# Reading a nanobody's interface with an Arthrobacter WGR domain-containing protein

The starting design is a 125-residue nanobody that rests all three CDR loops against a WGR domain-containing protein from Arthrobacter.

Target sequence, possibly one domain of the protein: MSITVMYRRDSRGVLHFREAMYDVDSQEFMLTQGKVGNMGTSSASAGVDEAAAEKRFAAFAAKSAELGYAEIAAEEQFWVVAQYALKSAEGTERDRYLEYKARTALASYFSWRGLGSVEESEFAPGKLNIFTLVPDVPRAVKGMLVVLRDANLDFTKLSIGSAPVADTSSWKRRHPLPAKSPFTLD

Starting design: QVQLQESGGGLVQPGSSLRLSCAASGFKGRPLRMHWVRQAPGKGPEWVSIIRIPTGTTNYATSVKGRFSISRDNPSKTLYLQMNSLRPEDSAVYYCARDLSSYYNSNPLEGDYYRGQGTQVTVSS

Predicted structure:
Amino acid sequence: MSITVMYRRDSRGVLHFREAMYDVDSQEFMLTQGKVGNMGTSSASAGVDEAAAEKRFAAFAAKSAELGYAEIAAEEQFWVVAQYALKSAEGTERDRYLEYKARTALASYFSWRGLGSVEESEFAPGKLNIFTLVPDVPRAVKGMLVVLRDANLDFTKLSIGSAPVADTSSWKRRHPLPAKSPFTLD
Amino acid sequence: QVQLQESGGGLVQPGSSLRLSCAASGFKGRPLRMHWVRQAPGKGPEWVSIIRIPTGTTNYATSVKGRFSISRDNPSKTLYLQMNSLRPEDSAVYYCARDLSSYYNSNPLEGDYYRGQGTQVTVSS
């Protein structure tokens, strides 16, 4: 799966996205666009080989630039972390299954809505931290809560925190609110 | 391909300082942790230091605590090790490393890890 996402902020401050995806196994090329956080409008082409996909990515990049879209550098983006409280210090096989299900749900929900990407996860003492890299914190937090609640993935054990990628001292609790304690990864 | 390249080693006198650098490329995502490890001739590898990228939090082996400092320049993705008050027992090949573990408190030497070719530090009178 190859993915390129580009963004544009309109005059009212609303963030928009354009996304191109190619799945080499299914030979499908998919375009999606809309407002960040909403299910985008999509189209798909079947029977696209890798050479044709490369041309389509180039056309997508050129059209996106013409429309005023650009990539957002990771240093201008934010960490948003889904954190599960665990009973074990180092994670069990059940906790590994929770990690897999949560990562899959987040990736599926985020990619069609321009919300960002699921990055690495880690097991800290009594915690599972799933990192996402996102351009818009409030919308990513909202989407994360929606998808993880709907998937019934230990929702009462979930906390969410965020920090700018560029400012490692600025971790803030985003869920549950109101914040009763600092958000920590350990 | 993941590539790590260490530099900045040399031959110095006891009590000297050196700053090592590690350039990283080809990582699939953004690493959560980076390490320094070292290996003296005829000995097994020894863990030296960790930095946690999302928080900037650091930790050190007791043998180097207070003398060595790990840091990272996030825009350039360059990892550093500032080594002060060097001793003959610090002589080793130094490697930057990324562990393959998903555990917060992992030691890269207890599993698989990426490292570069290393840079030689020799502390001799």

Numbering runs sequentially along each chain, following no antibody scheme. The site centers on target strands carrying E120, E122, F123 and F131. Binder L32 lies against target E120, E122 and F131, while binder R33 and R98 form salt bridges with E122 and E120, respectively. In CDR2, P54 also meets target F131, and in CDR3, S102 and Y104 hydrogen-bond to target F123, backbone to backbone.

All structures and binding effects here come from computation rather than experiment. Each variant modifies the running best, initially the starting design.

## 1. P54S

Q: Is the P54S variant predicted to bind more tightly than the running best?

A: No, less tightly. Serine still touches target F131, but the backbone hydrogen bond moves from target W171 to T168. Proline's rigid ring may hold CDR2 in a better shape. New contacts, binder R52 with target D186 and binder Y104 with target F123, do not compensate.

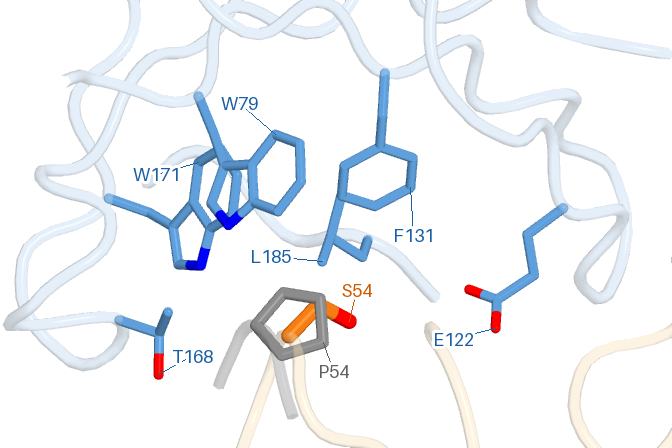
P54S, with the old side chain gray, the new one orange, and target residues including F131, T168 and W171 blue. Dashes in these pictures mark polar contacts in a single prediction; a bond that most other predictions lack is treated as absent in the text.

## 2. Y103A

Q: Is Y103A a help, a hindrance, or neither for predicted binding?

A: A major hindrance. Tyrosine lies against target E90 and F123 and hydrogen-bonds to R96. With alanine, the binder cannot be placed reliably, probably because a methyl group covers too little of that surface.

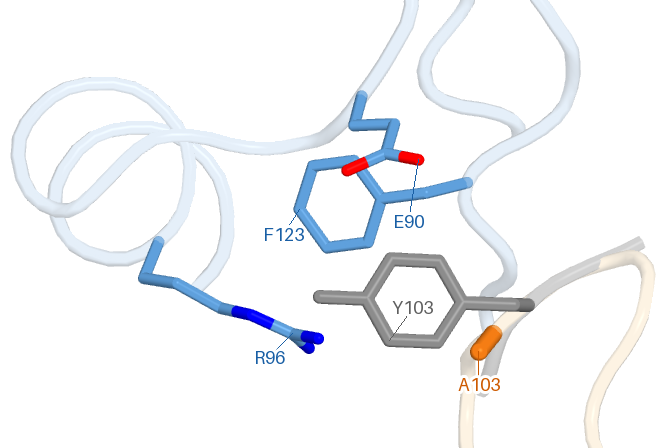
Y103A beside target E90, R96 and F123.

## 3. T55K

Q: Does T55K weaken modelled binding?

A: Yes, greatly. Threonine only grazes target T168, W171 and L185, yet lysine leaves no dependable bound arrangement. Those light contacts hardly explain the loss, though a long, charged side chain may fit poorly near the two hydrophobic residues.

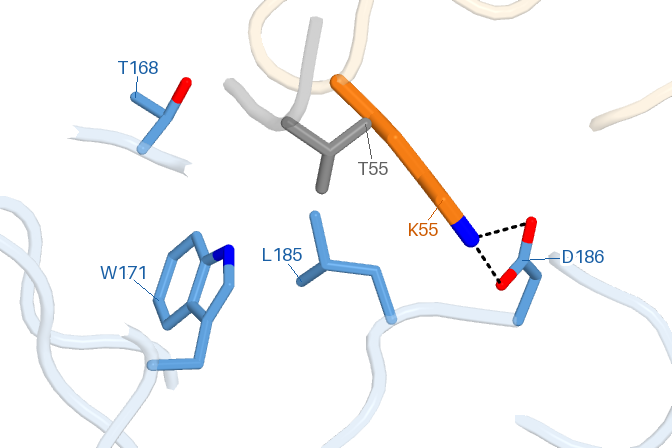
T55K near target T168, W171, L185 and D186.

## 4. R98H

Q: True or false: R98H is predicted to make the nanobody a weaker binder.

A: False; its computed binding barely shifts. The salt bridge to target E120 becomes a hydrogen bond, and binder R52 pairs with target D186. Together these may cover the loss. The running best keeps arginine.

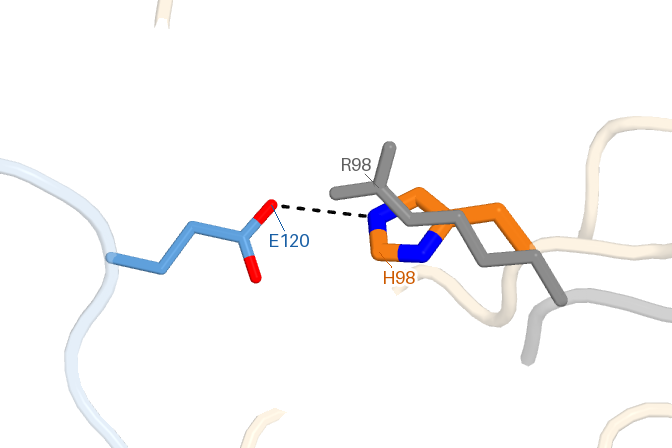
R98H beside target E120.

## 5. L32V+R98Q

Q: Is predicted binding lost with L32V+R98Q?

A: Yes, it declines sharply, and no convincing complex forms. Valine shortens the side chain spanning target E120, E122 and F131, while glutamine removes the charge paired with E120. Either substitution, or both, could be responsible.

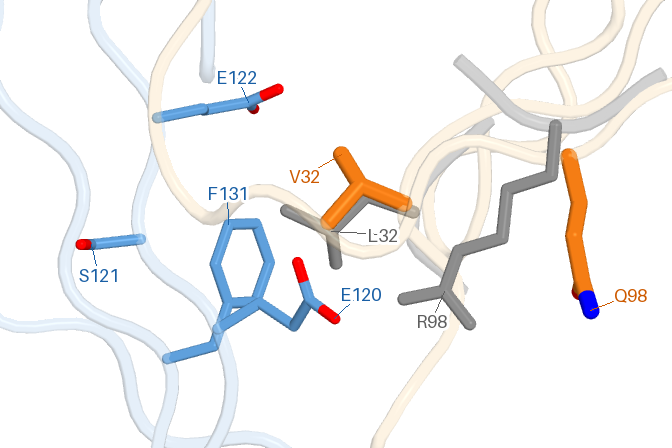
L32V+R98Q laid onto the earlier design's pose, with target E120, S121, E122 and F131.

## 6. S102K

Q: Is the S102K variant expected to bind more tightly than the running best?

A: No, about as tightly. Serine's hydrogen bond to target R96 gives way to packing and a salt bridge with target E99, while the backbone bond to F123 persists. The exchange appears even in this setting and is not carried forward.

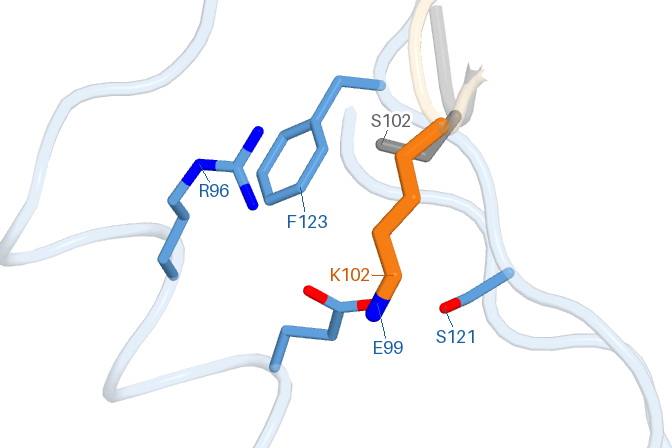
S102K among target R96, E99, S121 and F123.

## 7. L32T

Q: What is the verdict on L32T: a help, a hindrance, or neither for computed binding?

A: A large hindrance, leaving the binder's placement uncertain. Threonine is shorter and more polar than leucine, so it probably cannot reproduce the fit against target F131 and the carbon stems of E120 and E122.

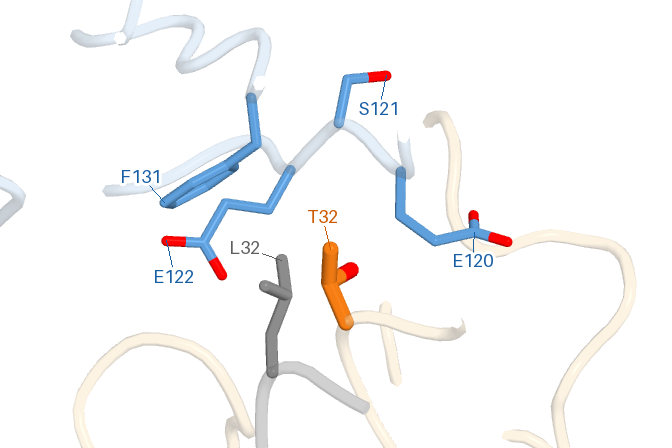
L32T facing target E120, S121, E122 and F131.

## 8. G56Y+Y104W

Q: Does G56Y+Y104W weaken predicted binding?

A: Yes, severely, and no reliable complex emerges. Binder G56 just brushes target T168, whereas Y104 rests on target E122, A124 and D186. Both substitutions add bulk, and losing glycine may also strain CDR2, but this variant cannot separate their effects.

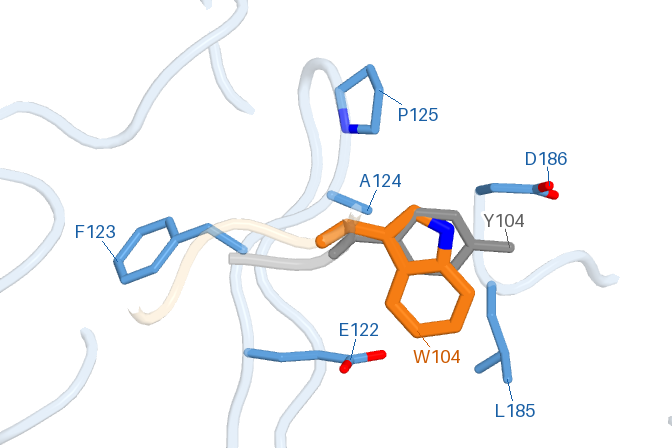
Y104W with target residues including E122, A124 and D186.

## 9. R30D+N105G

Q: True or false: R30D+N105G makes a weaker binder in the model.

A: True, it is predicted to be much weaker, with no trustworthy placement. Binder R30 touches target A74 and W79 and pairs with E75, which aspartate would probably repel. Binder N105 scarcely reaches target P125, but glycine could loosen CDR3, so the blame stays unassigned.

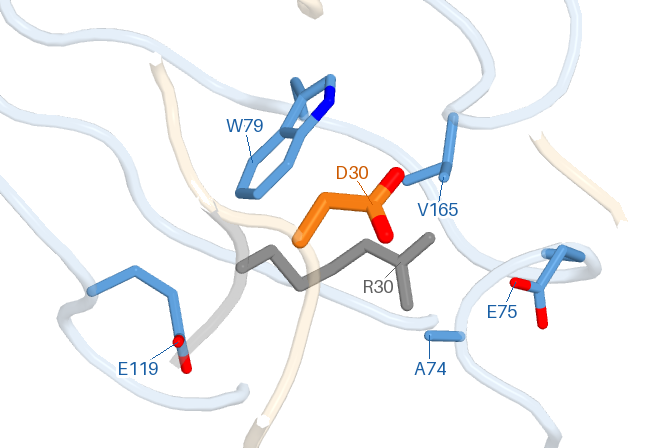
R30D near target residues including A74, E75 and W79.

## 10. T55Q+S102Q

Q: Is modelled binding lost with T55Q+S102Q?

A: No, it is preserved. Binder Q55 settles against target L185, which threonine only skims. Binder Q102 keeps serine's bonds to target R96 and F123 and adds one to E99. The extra contacts bring no clear benefit, and neither substitution is kept.

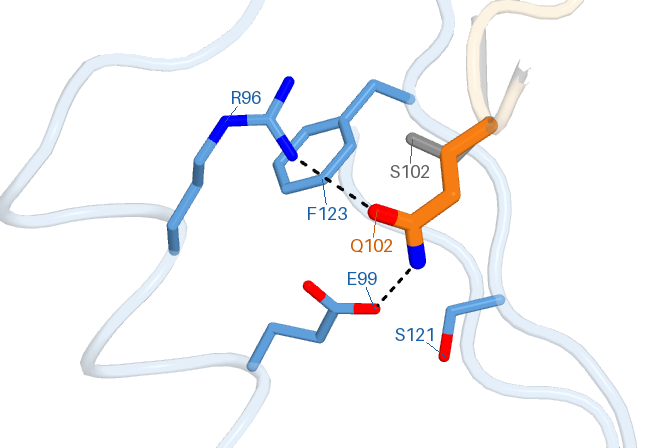
S102Q beside target R96, E99, S121 and F123.

## 11. L32I+Y104W

Q: Is the L32I+Y104W variant predicted to bind more tightly than the running best?

A: No, less tightly. Isoleucine retains leucine's partners, while tryptophan gains packing with target F123 and P125 but leaves D186. Binder R52 picks up target D186, and binder P54 reaches target W79. The contacts do not explain the decline; either new side chain may fit less comfortably.

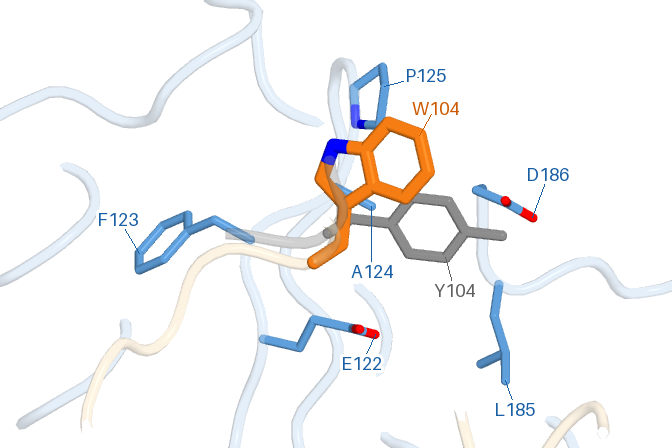
Y104W with target residues including F123, P125 and D186.

## 12. P54S+T55Q

Q: Does P54S+T55Q count as a help, a hindrance, or neither for expected binding?

A: A serious hindrance, with no credible bound structure. The original pair sits by target F131, W171 and L185. P54S already hurts alone, and T55Q, though tolerated alongside S102Q, may be harder to accommodate without proline bracing the loop.

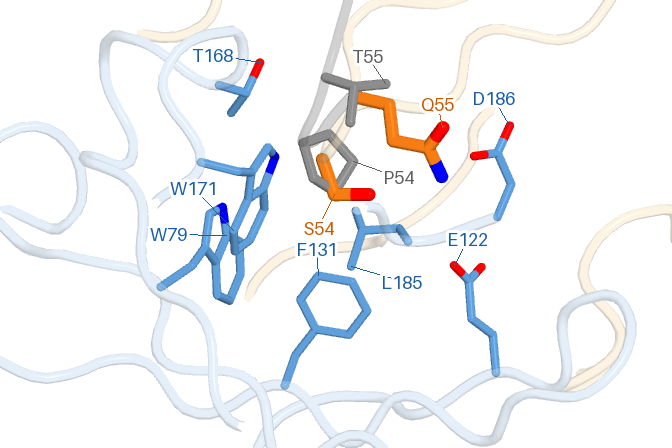
P54S+T55Q near target residues including F131, W171 and L185.

## 13. S102Y+Y104R

Q: Does S102Y+Y104R weaken computed binding?

A: Yes, by a wide margin, and the binder finds no clear position. Both original residues bond to the backbone of target F123. Added bulk at 102, or losing the ring that lies on target E122, A124 and D186, might disrupt that pairing, despite arginine's complementary charge.

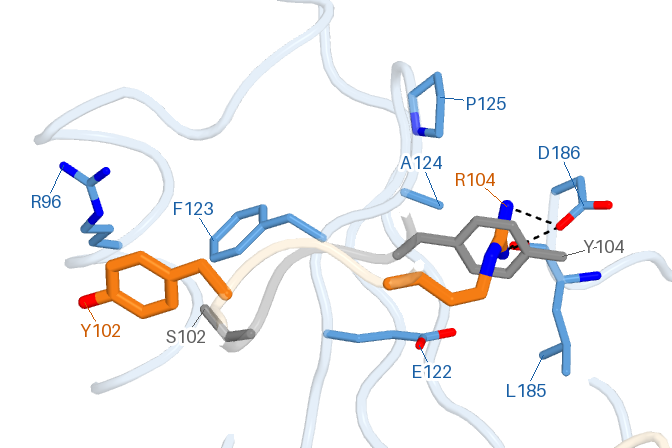
S102Y+Y104R with target residues including R96, E122, F123 and D186.

## 14. R30W

Q: True or false: R30W lowers predicted affinity for the target.

A: False; the prediction hardly moves. Tryptophan gives up arginine's contacts with target A74 and E75 and only brushes W79. Gains elsewhere may compensate: binder L32 and N74 hydrogen-bond to target E120 and V165, respectively, and binder R52 pairs with target D186. The starting design remains the running best.

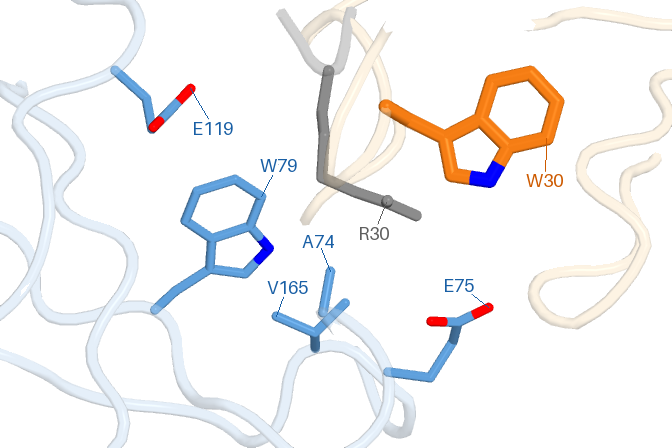
R30W near target residues including E75, W79 and V165.

## 15. T57K

Q: Is predicted binding lost with T57K?

A: No, it is gained. Threonine has no consistent partner, whereas lysine reaches target D186 to form a salt bridge. Binder framework residue P75 also meets target E75. The likely benefit is a charge pair from a previously idle position. This variant becomes the running best.

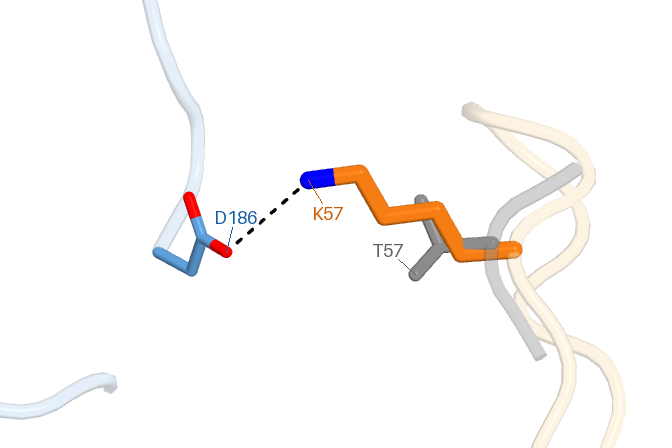
T57K beside target D186.

## 16. S102K

Q: With K57 in place, is the S102K variant predicted to bind more tightly than the running best?

A: Yes, more tightly. Lysine again trades the hydrogen bond to target R96 for packing and a salt bridge with E99, retaining the backbone bond to F123. The same exchange is neutral in variant 6, so the background seems to matter, although the contacts do not show why. S102K joins T57K in the running best.

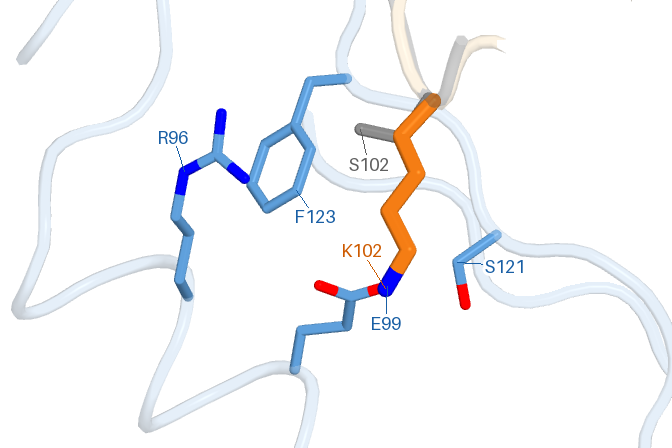
S102K with target R96, E99, S121 and F123.

## 17. R30I+Y103L

Q: Is R30I+Y103L a help, a hindrance, or neither for modelled binding?

A: A help. Binder I30 stays against target W79 but loses A74 and the E75 salt bridge. Binder L103 contacts target E90 but loses F123 and the R96 hydrogen bond. Compact hydrophobic side chains may be cheaper to bury, though the contacts alone do not explain the gain, and neither substitution is tested separately. Both are kept.

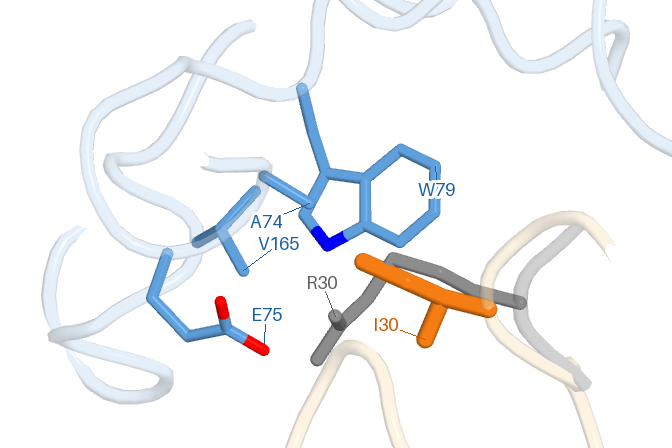
R30I near target A74, E75, W79 and V165.

## The resulting design

The overall best carries R30I+T57K+S102K+Y103L. It is predicted to bind far better than the starting design, and its interface is modelled with confidence.

Final sequence: QVQLQESGGGLVQPGSSLRLSCAASGFKGIPLRMHWVRQAPGKGPEWVSIIRIPTGKTNYATSVKGRFSISRDNPSKTLYLQMNSLRPEDSAVYYCARDLSKLYNSNPLEGDYYRGQGTQVTVSS

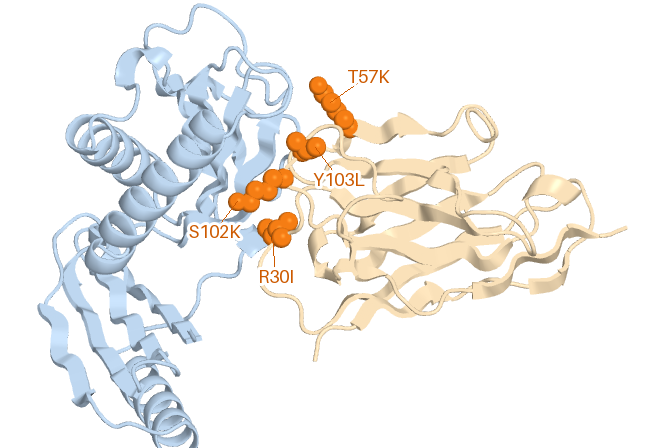
The whole final complex, with the target pale blue, the binder pale orange, and side chains that differ from the start as orange spheres.

## What this target wants from a binder

The predictions favor positive side chains placed opposite the target's acids: binder R33 with target E122, R98 with E120, K57 with D186, and K102 with E99. Histidine is tolerated at 98. Lysine at 102 helps once K57 is present, even though it ends up near the like charge of target R103.

They also favor preserving the central fit: binder L32 across target E120, E122 and F131, binder P54 against target W79 and F131, and binder Y104 on target E122, A124 and D186. The backbones of binder 102 and 104 should stay paired with target F123. Medium-sized hydrophobic residues work together at binder 30 and 103, with isoleucine on target W79 and leucine on target E90.

On the binder, the predictions argue against threonine at 32, serine at 54, lysine at 55 and alanine at 103. Aspartate at 30, valine or isoleucine at 32, tyrosine at 56 or 102, glutamine at 98, tryptophan or arginine at 104, and glycine at 105 appear only in unfavorable pairs, so they are suspect without being individually ruled out.